# Recognition of a bacterial methionine–tRNA ligase by a nanobody

The target was a bacterial methionine–tRNA ligase, or possibly a single domain of it. Its site combined strands and loops, with hydrophobic, polar and charged side chains close together.

Target sequence: MKEQITYDIFDKVDIRVGTVISVKKNEKARKPSLVVEVDFGEEIGIKQSSAQITHYYNEENLKGKQVIGVCNFAEKNIAGVVSQVLILGSIDKEGKVILVHPSQKSENGLPIA

Starting nanobody: EVKLVESGGGLVQPGGSLRLSCAASGFGISLFENGWYRQTPGKQRDLVADIAPDESTGYGDSVKGRFTISRDNTKNTVYLQMNSLKPEDTAVYYCAAFNVLFEDFSYWGQGTQVTVSS

The two are predicted to dock like this:
């Protein structure tokens, strides 16, 4: 288990619901990857992410799905500006990713608590 | 604090071997893509070897068959076994960790010098 945190640390992580509007293969990645564009509503806008999620996801079955993203990473940590948001998912021991979705349809840009 | 610390570099004769270690602290390496990169003066960092969470490996063309990447998740450490070293392998070697859900986000070590000369 990771170190204990206080609520103020959790509250600094800007976590939002968004809807995938575009999916394409990342032709520049060394490992099979998808580039997704996600609509996080008017305040945050459309953000993209590149992730190794090809075990279960492709250009056809992810578009229109809602995802959960961390929207407030500092840009200075990005070598090549491909990912603007971290899309949340579980990663098993075989490296297979299952993305986190809302259990019901939610409004884009709503915060996660 | 997130850190990657390389060790095991040094001076070695052509045909020799070295084993590099990269100890991670502040995060668990098993969920990251881990790799070794090398840099000569005036060049960008080139991929040497990488290992994914599923244990699949990749190698740069110039090191295939000579170098082996491995990972010990219980020690939170990545290794690079370098055999049959050549003068062309002389470089600063960097350990890196990349989040597979955020490919442009990475942690890097400070590097360790490897020098192959007679």
């Amino acid at each position: 288990m990771k170190e204990q945190i206080t609520y103020d640390i959790f509250d600094k992580v800007d976590i939002r619901v968004g809807t995938v509007i575009s999916v394409k293969k990342n032709e520049k990645a060394r490992k099979p990857s998808l580039v997704v564009e996600v609509d996080f509503g008017e305040e945050i806008g459309i953000k993209q992410s590149s992730a190794q999620i090809t075990h279960y996801y492709n250009e056809e079955n992810l578009k229109g799905k809602q995802v959960i993203g961390v929207c407030n990473f500092a840009e200075k940590n990005i070598a090549g500006v491909v990912s603007q948001v971290l899309i949340l998912g579980s990663i098993d021991k075989e490296g297979k990713v299952i993305l986190v979705h809302p259990s019901q349809k939610s409004e884009n840009g709503l915060p996660i608590a | 604090e997130v850190k990657l610390v390389e060790s095991g570099g040094g001076l070695v004769q052509p045909g020799g071997s070295l084993r590099l270690s990269c100890a991670a602290s502040g995060f668990g390496i098993s969920l990251f893509e881990n790799g070794w990169y090398r840099q000569t003066p005036g060049k960008q960092r080139d991929l040497v070897a990488d290992i994914a969470p599923d244990e699949s490996t990749g190698y740069g063309d110039s090191v295939k068959g000579r170098f082996t990447i491995s990972r010990d998740n219980t020690k939170n450490t990545v290794y690079l076994q370098m055999n049959s070293l050549k003068p062309e392998d002389t470089a600063v070697y960097y350990c890196a960790a990349f989040n597979v859900l955020f490919e442009d986000f990475s942690y890097w070590g400070q590097g360790t010098q490897v020098t192959v000369s007679s």

All structures and outcomes described here were predicted by computation, not measured in experiments. Residues are numbered sequentially along each chain, without an antibody numbering scheme.

The starting nanobody, which served as the first lead, engaged the site mainly through its CDR3 loop. Its Val100 and Leu101 lay against target Ile91, its Phe102 met target Phe73, Val85 and Leu86, and its Glu103 hydrogen-bonded to target Ser33, Ser50 and Gln52. From CDR2, Asp50 formed salt bridges with target Arg30 and Lys31. Each variant was made by editing the current lead, the best nanobody so far, and was compared with it.

## Proline 53 to tyrosine and leucine 101 to glutamine

This pair brought a large predicted loss. Nanobody Leu101 had rested on target Gly89, Ile91 and Val97, whereas Pro53 had only grazed the surface. The variant could not be placed reliably. A polar amide may have suited that hydrophobic patch poorly, although the tyrosine could also have contributed.

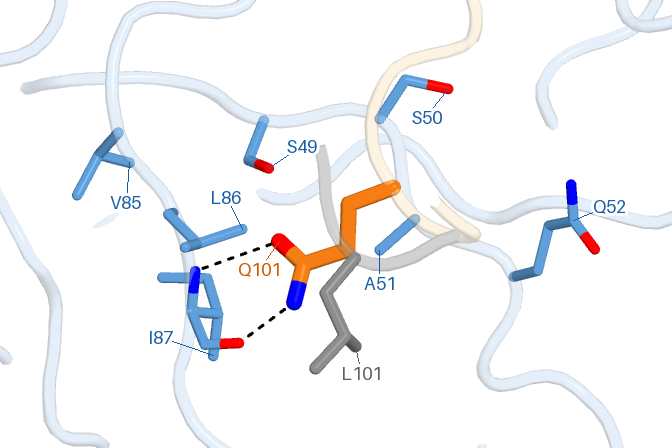
Leucine 101 to glutamine, with the old side chain gray, the new one orange, and target residues including Ala51, Gln52 and Leu86 blue. These views use one predicted model apiece and draw its polar contacts as dashes; the text counts only contacts that most of the models share.

## Valine 100 to isoleucine

Isoleucine gave a predicted gain and was carried forward. Like valine, it made a backbone hydrogen bond with target Gln52 and lay against both that residue and Ile91. With the partners unchanged, the extra carbon probably filled the same space more snugly.

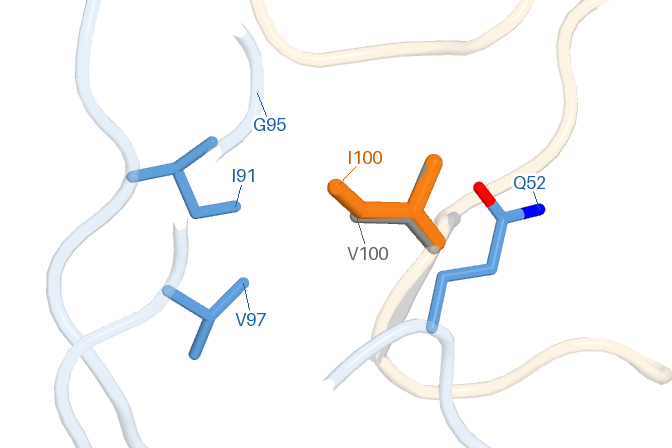
Valine 100 to isoleucine, beside target Gln52 and Ile91.

## Leucine 31 to phenylalanine and isoleucine 100 to asparagine

The outcome was a predicted loss. Nanobody Asn100 kept the backbone bond and added a hydrogen bond to the backbone of target Gly95, but left target Ile91, which the new Phe31 only brushed. Poorer coverage of Ile91 was a plausible cause, though the salt bridge to target Arg30 also disappeared.

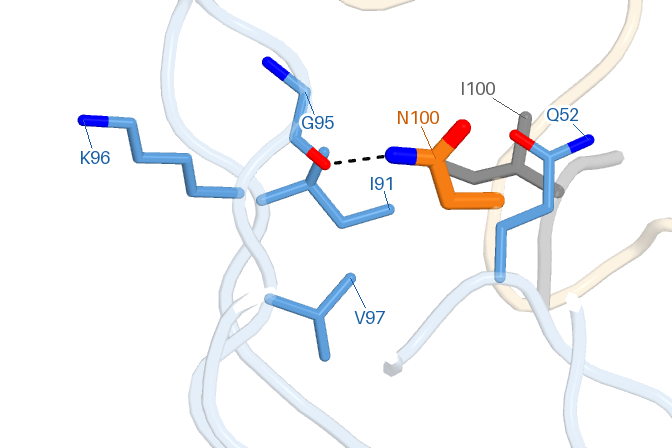
Isoleucine 100 to asparagine, near target Gln52, Ile91 and Gly95.

## Aspartate 54 to lysine and glutamate 103 to histidine

Replacing both acids led to a predicted loss. Nanobody Lys54 still touched target Glu94 and now also met Lys93, bringing like charges together. Nanobody His103 kept the backbone pairing with target Ser50, but traded the side-chain bond there for one to Gln52 and lost contact with Ala51. Either edit could have been responsible.

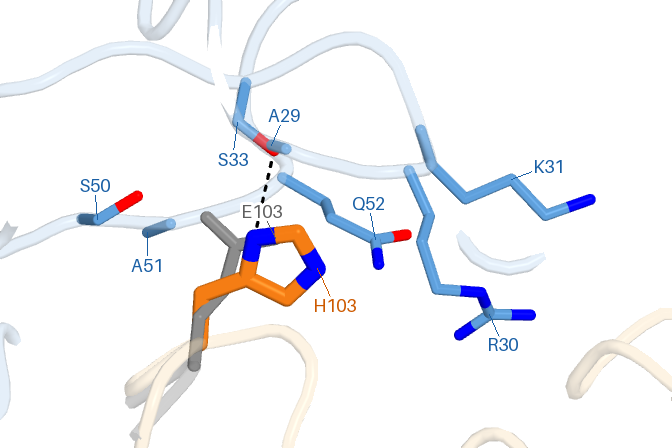
Glutamate 103 to histidine, with target Ser33, Ser50 and Gln52.

## Glutamate 33 to aspartate and aspartate 50 to phenylalanine

A predicted loss followed, and the variant's position on the target was uncertain. In the current lead, both acids had formed salt bridges with target Arg30. Shortening one and making the other aromatic may have left that arginine poorly paired.

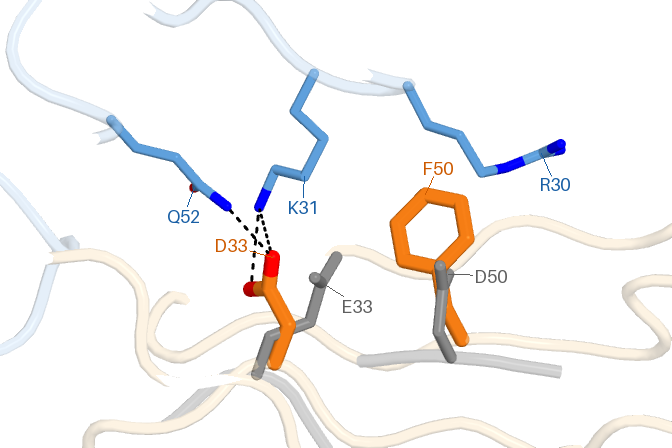
Glutamate 33 to aspartate and aspartate 50 to phenylalanine, near target Arg30, Lys31 and Gln52.

## Leucine 101 to threonine

This edit alone produced a large predicted loss, with no dependable model of the complex. Threonine is shorter and more polar than leucine, so it probably could not cover target Gly89, Ile91 and Val97. The result strengthened the suspicion against the earlier glutamine.

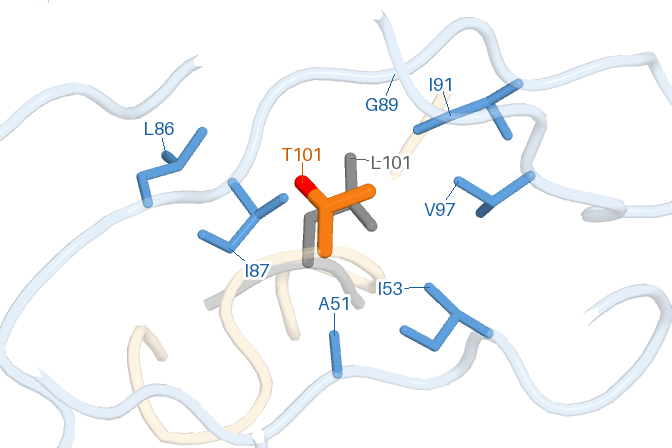
Leucine 101 to threonine, among target Leu86, Gly89, Ile91 and Val97.

## Leucine 101 to tryptophan and phenylalanine 105 to aspartate

The predicted loss was large, and no trustworthy arrangement emerged. Tryptophan is hydrophobic but may have been too bulky for leucine's place by target Ile91 and Val97. Nanobody Phe105 had only skimmed target Lys76, although its replacement could not be cleared of a role.

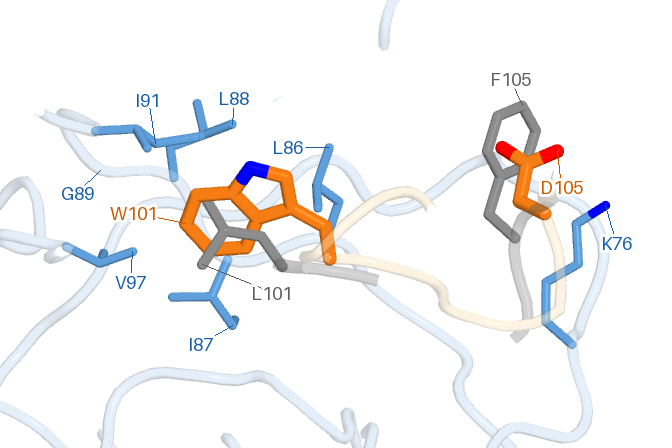
Leucine 101 to tryptophan and phenylalanine 105 to aspartate, with target Lys76, Ile91 and Val97.

## Aspartate 50 to serine and glutamate 103 to arginine

These edits caused a large predicted loss and left the binding geometry unresolved. Serine removed the charge that had paired with target Arg30. Arginine put a long cation where glutamate had accepted hydrogen bonds from target Ser33 and Ser50. Both plausibly suited this basic edge of the site poorly.

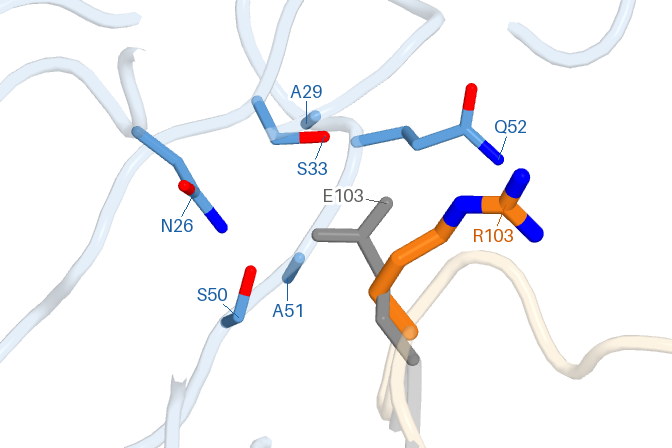
Glutamate 103 to arginine, near target Ser33, Ser50 and Gln52.

## Proline 53 to isoleucine and aspartate 104 to glycine

A large predicted gain made this variant the current lead. Nanobody Ile53 reached target Lys93 as well as Gly95. Nanobody Gly104 gave up aspartate's hydrogen bond to target Ser83 and only grazed Lys76 and Ile78, but the backbone of nanobody Glu103 now bonded to that serine. Glycine's flexibility may have let the loop settle, though neither edit was tested alone.

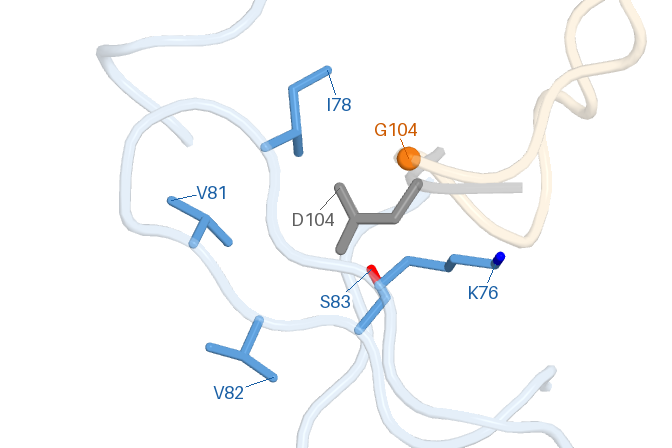
Aspartate 104 to glycine, beside target Lys76, Ile78 and Ser83.

## Phenylalanine 102 to threonine and glutamate 103 to leucine

The variant suffered a large predicted loss. Nanobody Thr102 hydrogen-bonded to target Ser49 and Ser83 but lacked the ring's contacts with Phe73 and Val85. Nanobody Leu103 could not reproduce glutamate's side-chain bonds to target Ser33 and Ser50. Polar and hydrophobic groups had apparently each been placed where the other fitted better.

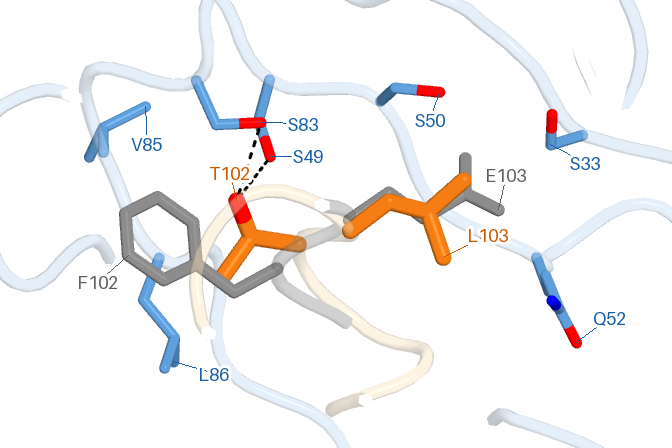
Phenylalanine 102 to threonine and glutamate 103 to leucine, with target Ser33, Ser49, Ser50 and Ser83.

## Leucine 31 to histidine and phenylalanine 102 to serine

Together these gave a predicted loss. Nanobody His31 scarcely reached target Ile91, where leucine had rested. Nanobody Ser102 bonded to target Ser49, Ser83 and the Val85 backbone but no longer met Phe73. New hydrogen bonds seemingly did not repay the hydrophobic contact surrendered.

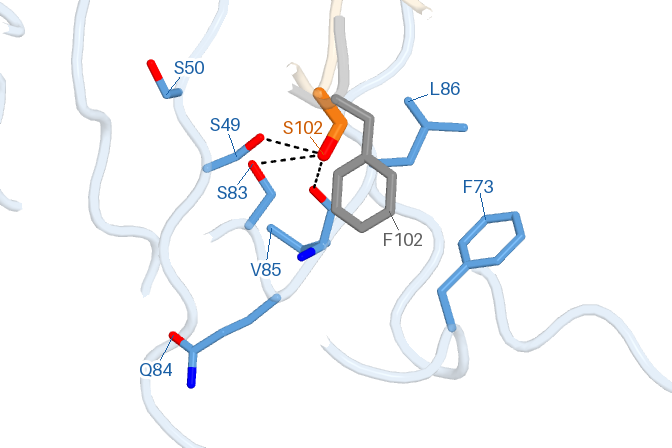
Phenylalanine 102 to serine, among target Ser49, Phe73, Ser83 and Val85.

## Isoleucine 100 to glutamate

Glutamate brought a large predicted loss. The backbone bond to target Gln52 survived, but packing against Gln52 and Ile91 vanished, as did the bond from nanobody Glu103 to target Ser83. Burying a charge is costly, and this position appeared to need a nonpolar side chain.

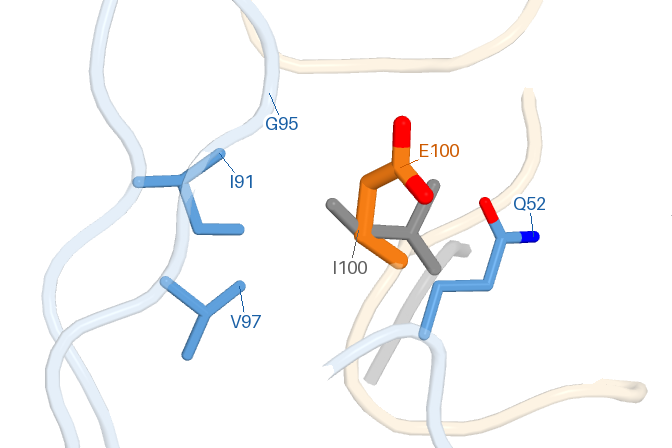
Isoleucine 100 to glutamate, beside target Gln52 and Ile91.

## Phenylalanine 102 to methionine and glutamate 103 to proline

This combination ended in a predicted loss. Nanobody Met102 retained contact with target Phe73, Ser83, Val85 and Leu86. Proline, which has neither a backbone NH nor a carboxylate, lost all the hydrogen bonds made by nanobody Glu103 and was the likelier cause.

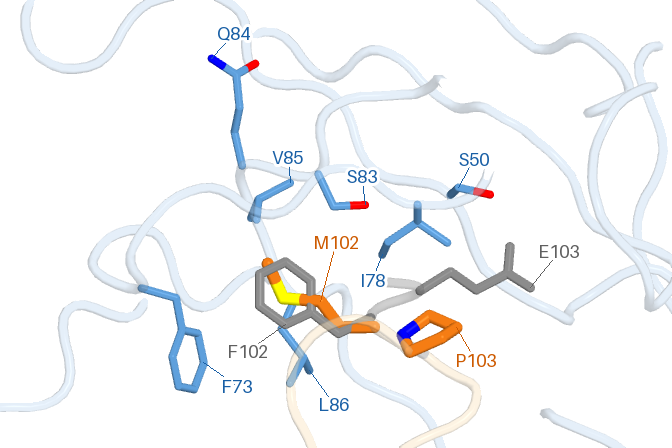
Phenylalanine 102 to methionine and glutamate 103 to proline, near target Ser50, Phe73 and Leu86.

## Leucine 31 to isoleucine and phenylalanine 102 to methionine

The result was a predicted gain, and both edits joined the current lead. Nanobody Ile31 stayed on target Ile91, the methionine covered target Phe73, Val85 and Leu86, and the backbone of nanobody Leu101 gained a bond to target Ser49. Credit could not be divided, but the outcome further implicated proline in the preceding loss.

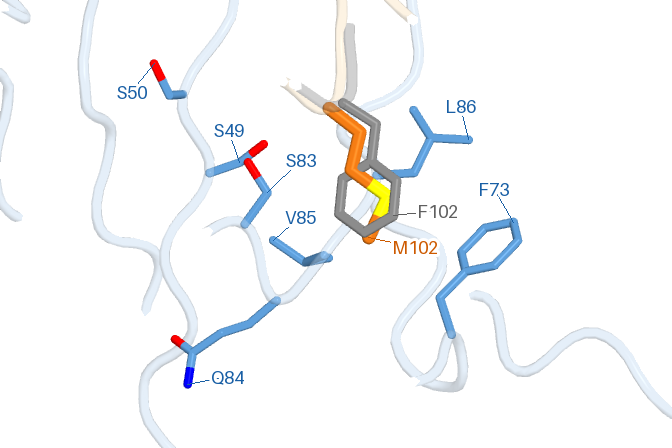
Phenylalanine 102 to methionine, among target Phe73, Ser83, Val85 and Leu86.

## Glutamate 33 to aspartate

The prediction was essentially unchanged, so the current lead kept glutamate. Aspartate preserved the salt bridge to target Lys31 and the hydrogen bond to Gln52. It lost the packing against that lysine, which seemed to matter little.

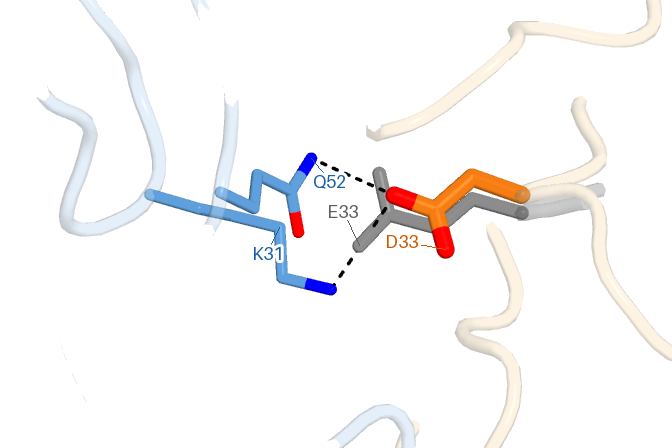
Glutamate 33 to aspartate, with target Lys31 and Gln52.

## Leucine 101 to phenylalanine

Phenylalanine registered a predicted loss. It kept leucine's contacts with target Ser49, Ile91 and Val97 and added Leu86 and Gly89, so the contacts did not explain the outcome. The rigid ring may simply have fitted less comfortably.

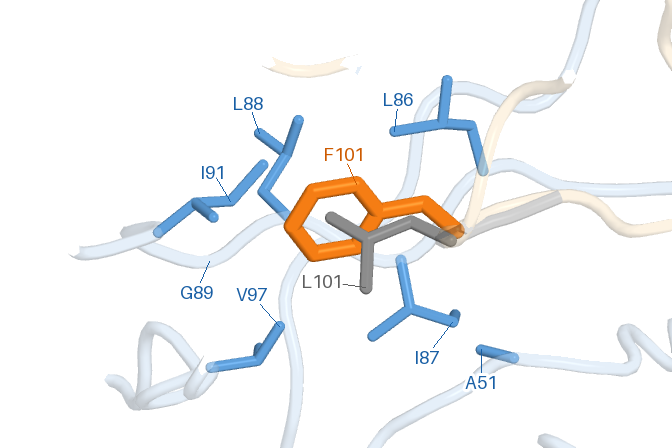
Leucine 101 to phenylalanine, among target Leu86, Gly89, Ile91 and Val97.

## Glutamate 33 to asparagine and phenylalanine 105 to leucine

Both edits were adopted after a predicted gain. Nanobody Asn33 kept the hydrogen bond to target Gln52 without the Lys31 salt bridge, suggesting that its charge was dispensable. Nanobody Leu105 met target Phe73 instead of Lys76, while nanobody Leu101 reached target Leu86. Fuller hydrophobic coverage may have helped, though the edits were not separated.

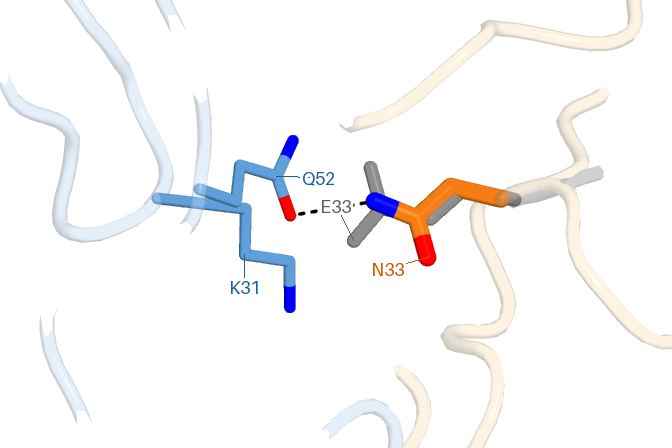
Glutamate 33 to asparagine, beside target Lys31 and Gln52.

## Isoleucine 31 to valine and leucine 105 to valine

Shortening both side chains gave a large predicted loss. Nanobody Val31 still lay on target Ile91, but nanobody Val105 lost target Phe73 and only brushed Lys76. Insufficient reach at position 105 was the more visible explanation, without excluding an effect at 31.

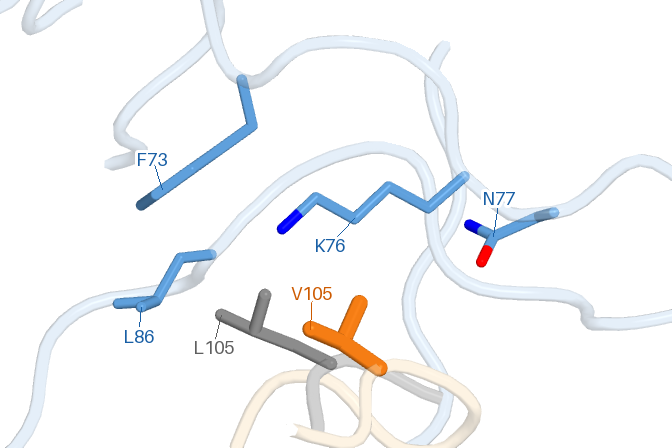
Leucine 105 to valine, near target Phe73, Lys76 and Leu86.

## The resulting nanobody

The best design overall carried Ile31, Asn33, Ile53, Ile100, Met102, Gly104 and Leu105, and represented a large predicted gain over the start, with a confidently modelled interface.

Final sequence: EVKLVESGGGLVQPGGSLRLSCAASGFGISIFNNGWYRQTPGKQRDLVADIAIDESTGYGDSVKGRFTISRDNTKNTVYLQMNSLKPEDTAVYYCAAFNILMEGLSYWGQGTQVTVSS

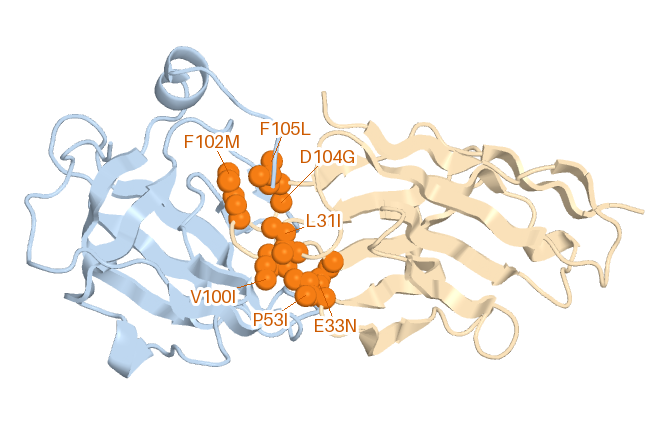
The final complex, with the target pale blue, the nanobody pale orange and side chains that differ from the start as orange spheres.

## What this target wants from a binder

The predictions favored a CDR3 that laid medium-sized hydrophobic side chains across the site. Nanobody Ile100, supported by Ile31 from CDR1, covered target Ile91. Nanobody Leu101 fitted against target Leu86, Gly89, Ile91 and Val97, and every variant replacing it fared worse. Nanobody Met102 and Leu105 shared target Phe73.

The favored polar contacts centered on nanobody Glu103, which bonded to target Ser33, Ser50 and Gln52. The best design also kept a hydrogen-bonding residue at 33 for target Gln52 and an acid at 50 for target Arg30. Nanobody Ile53 and Gly104 were strongly favored as a pair.

The predictions argued most directly against glutamate at nanobody position 100 and against threonine or phenylalanine at 101. Combined edits suggested also avoiding small polar residues at 102, replacement of the acids at 50 and 103, and shortening 31 and 105 together. Extra contacts or hydrogen bonds alone did not ensure a predicted gain.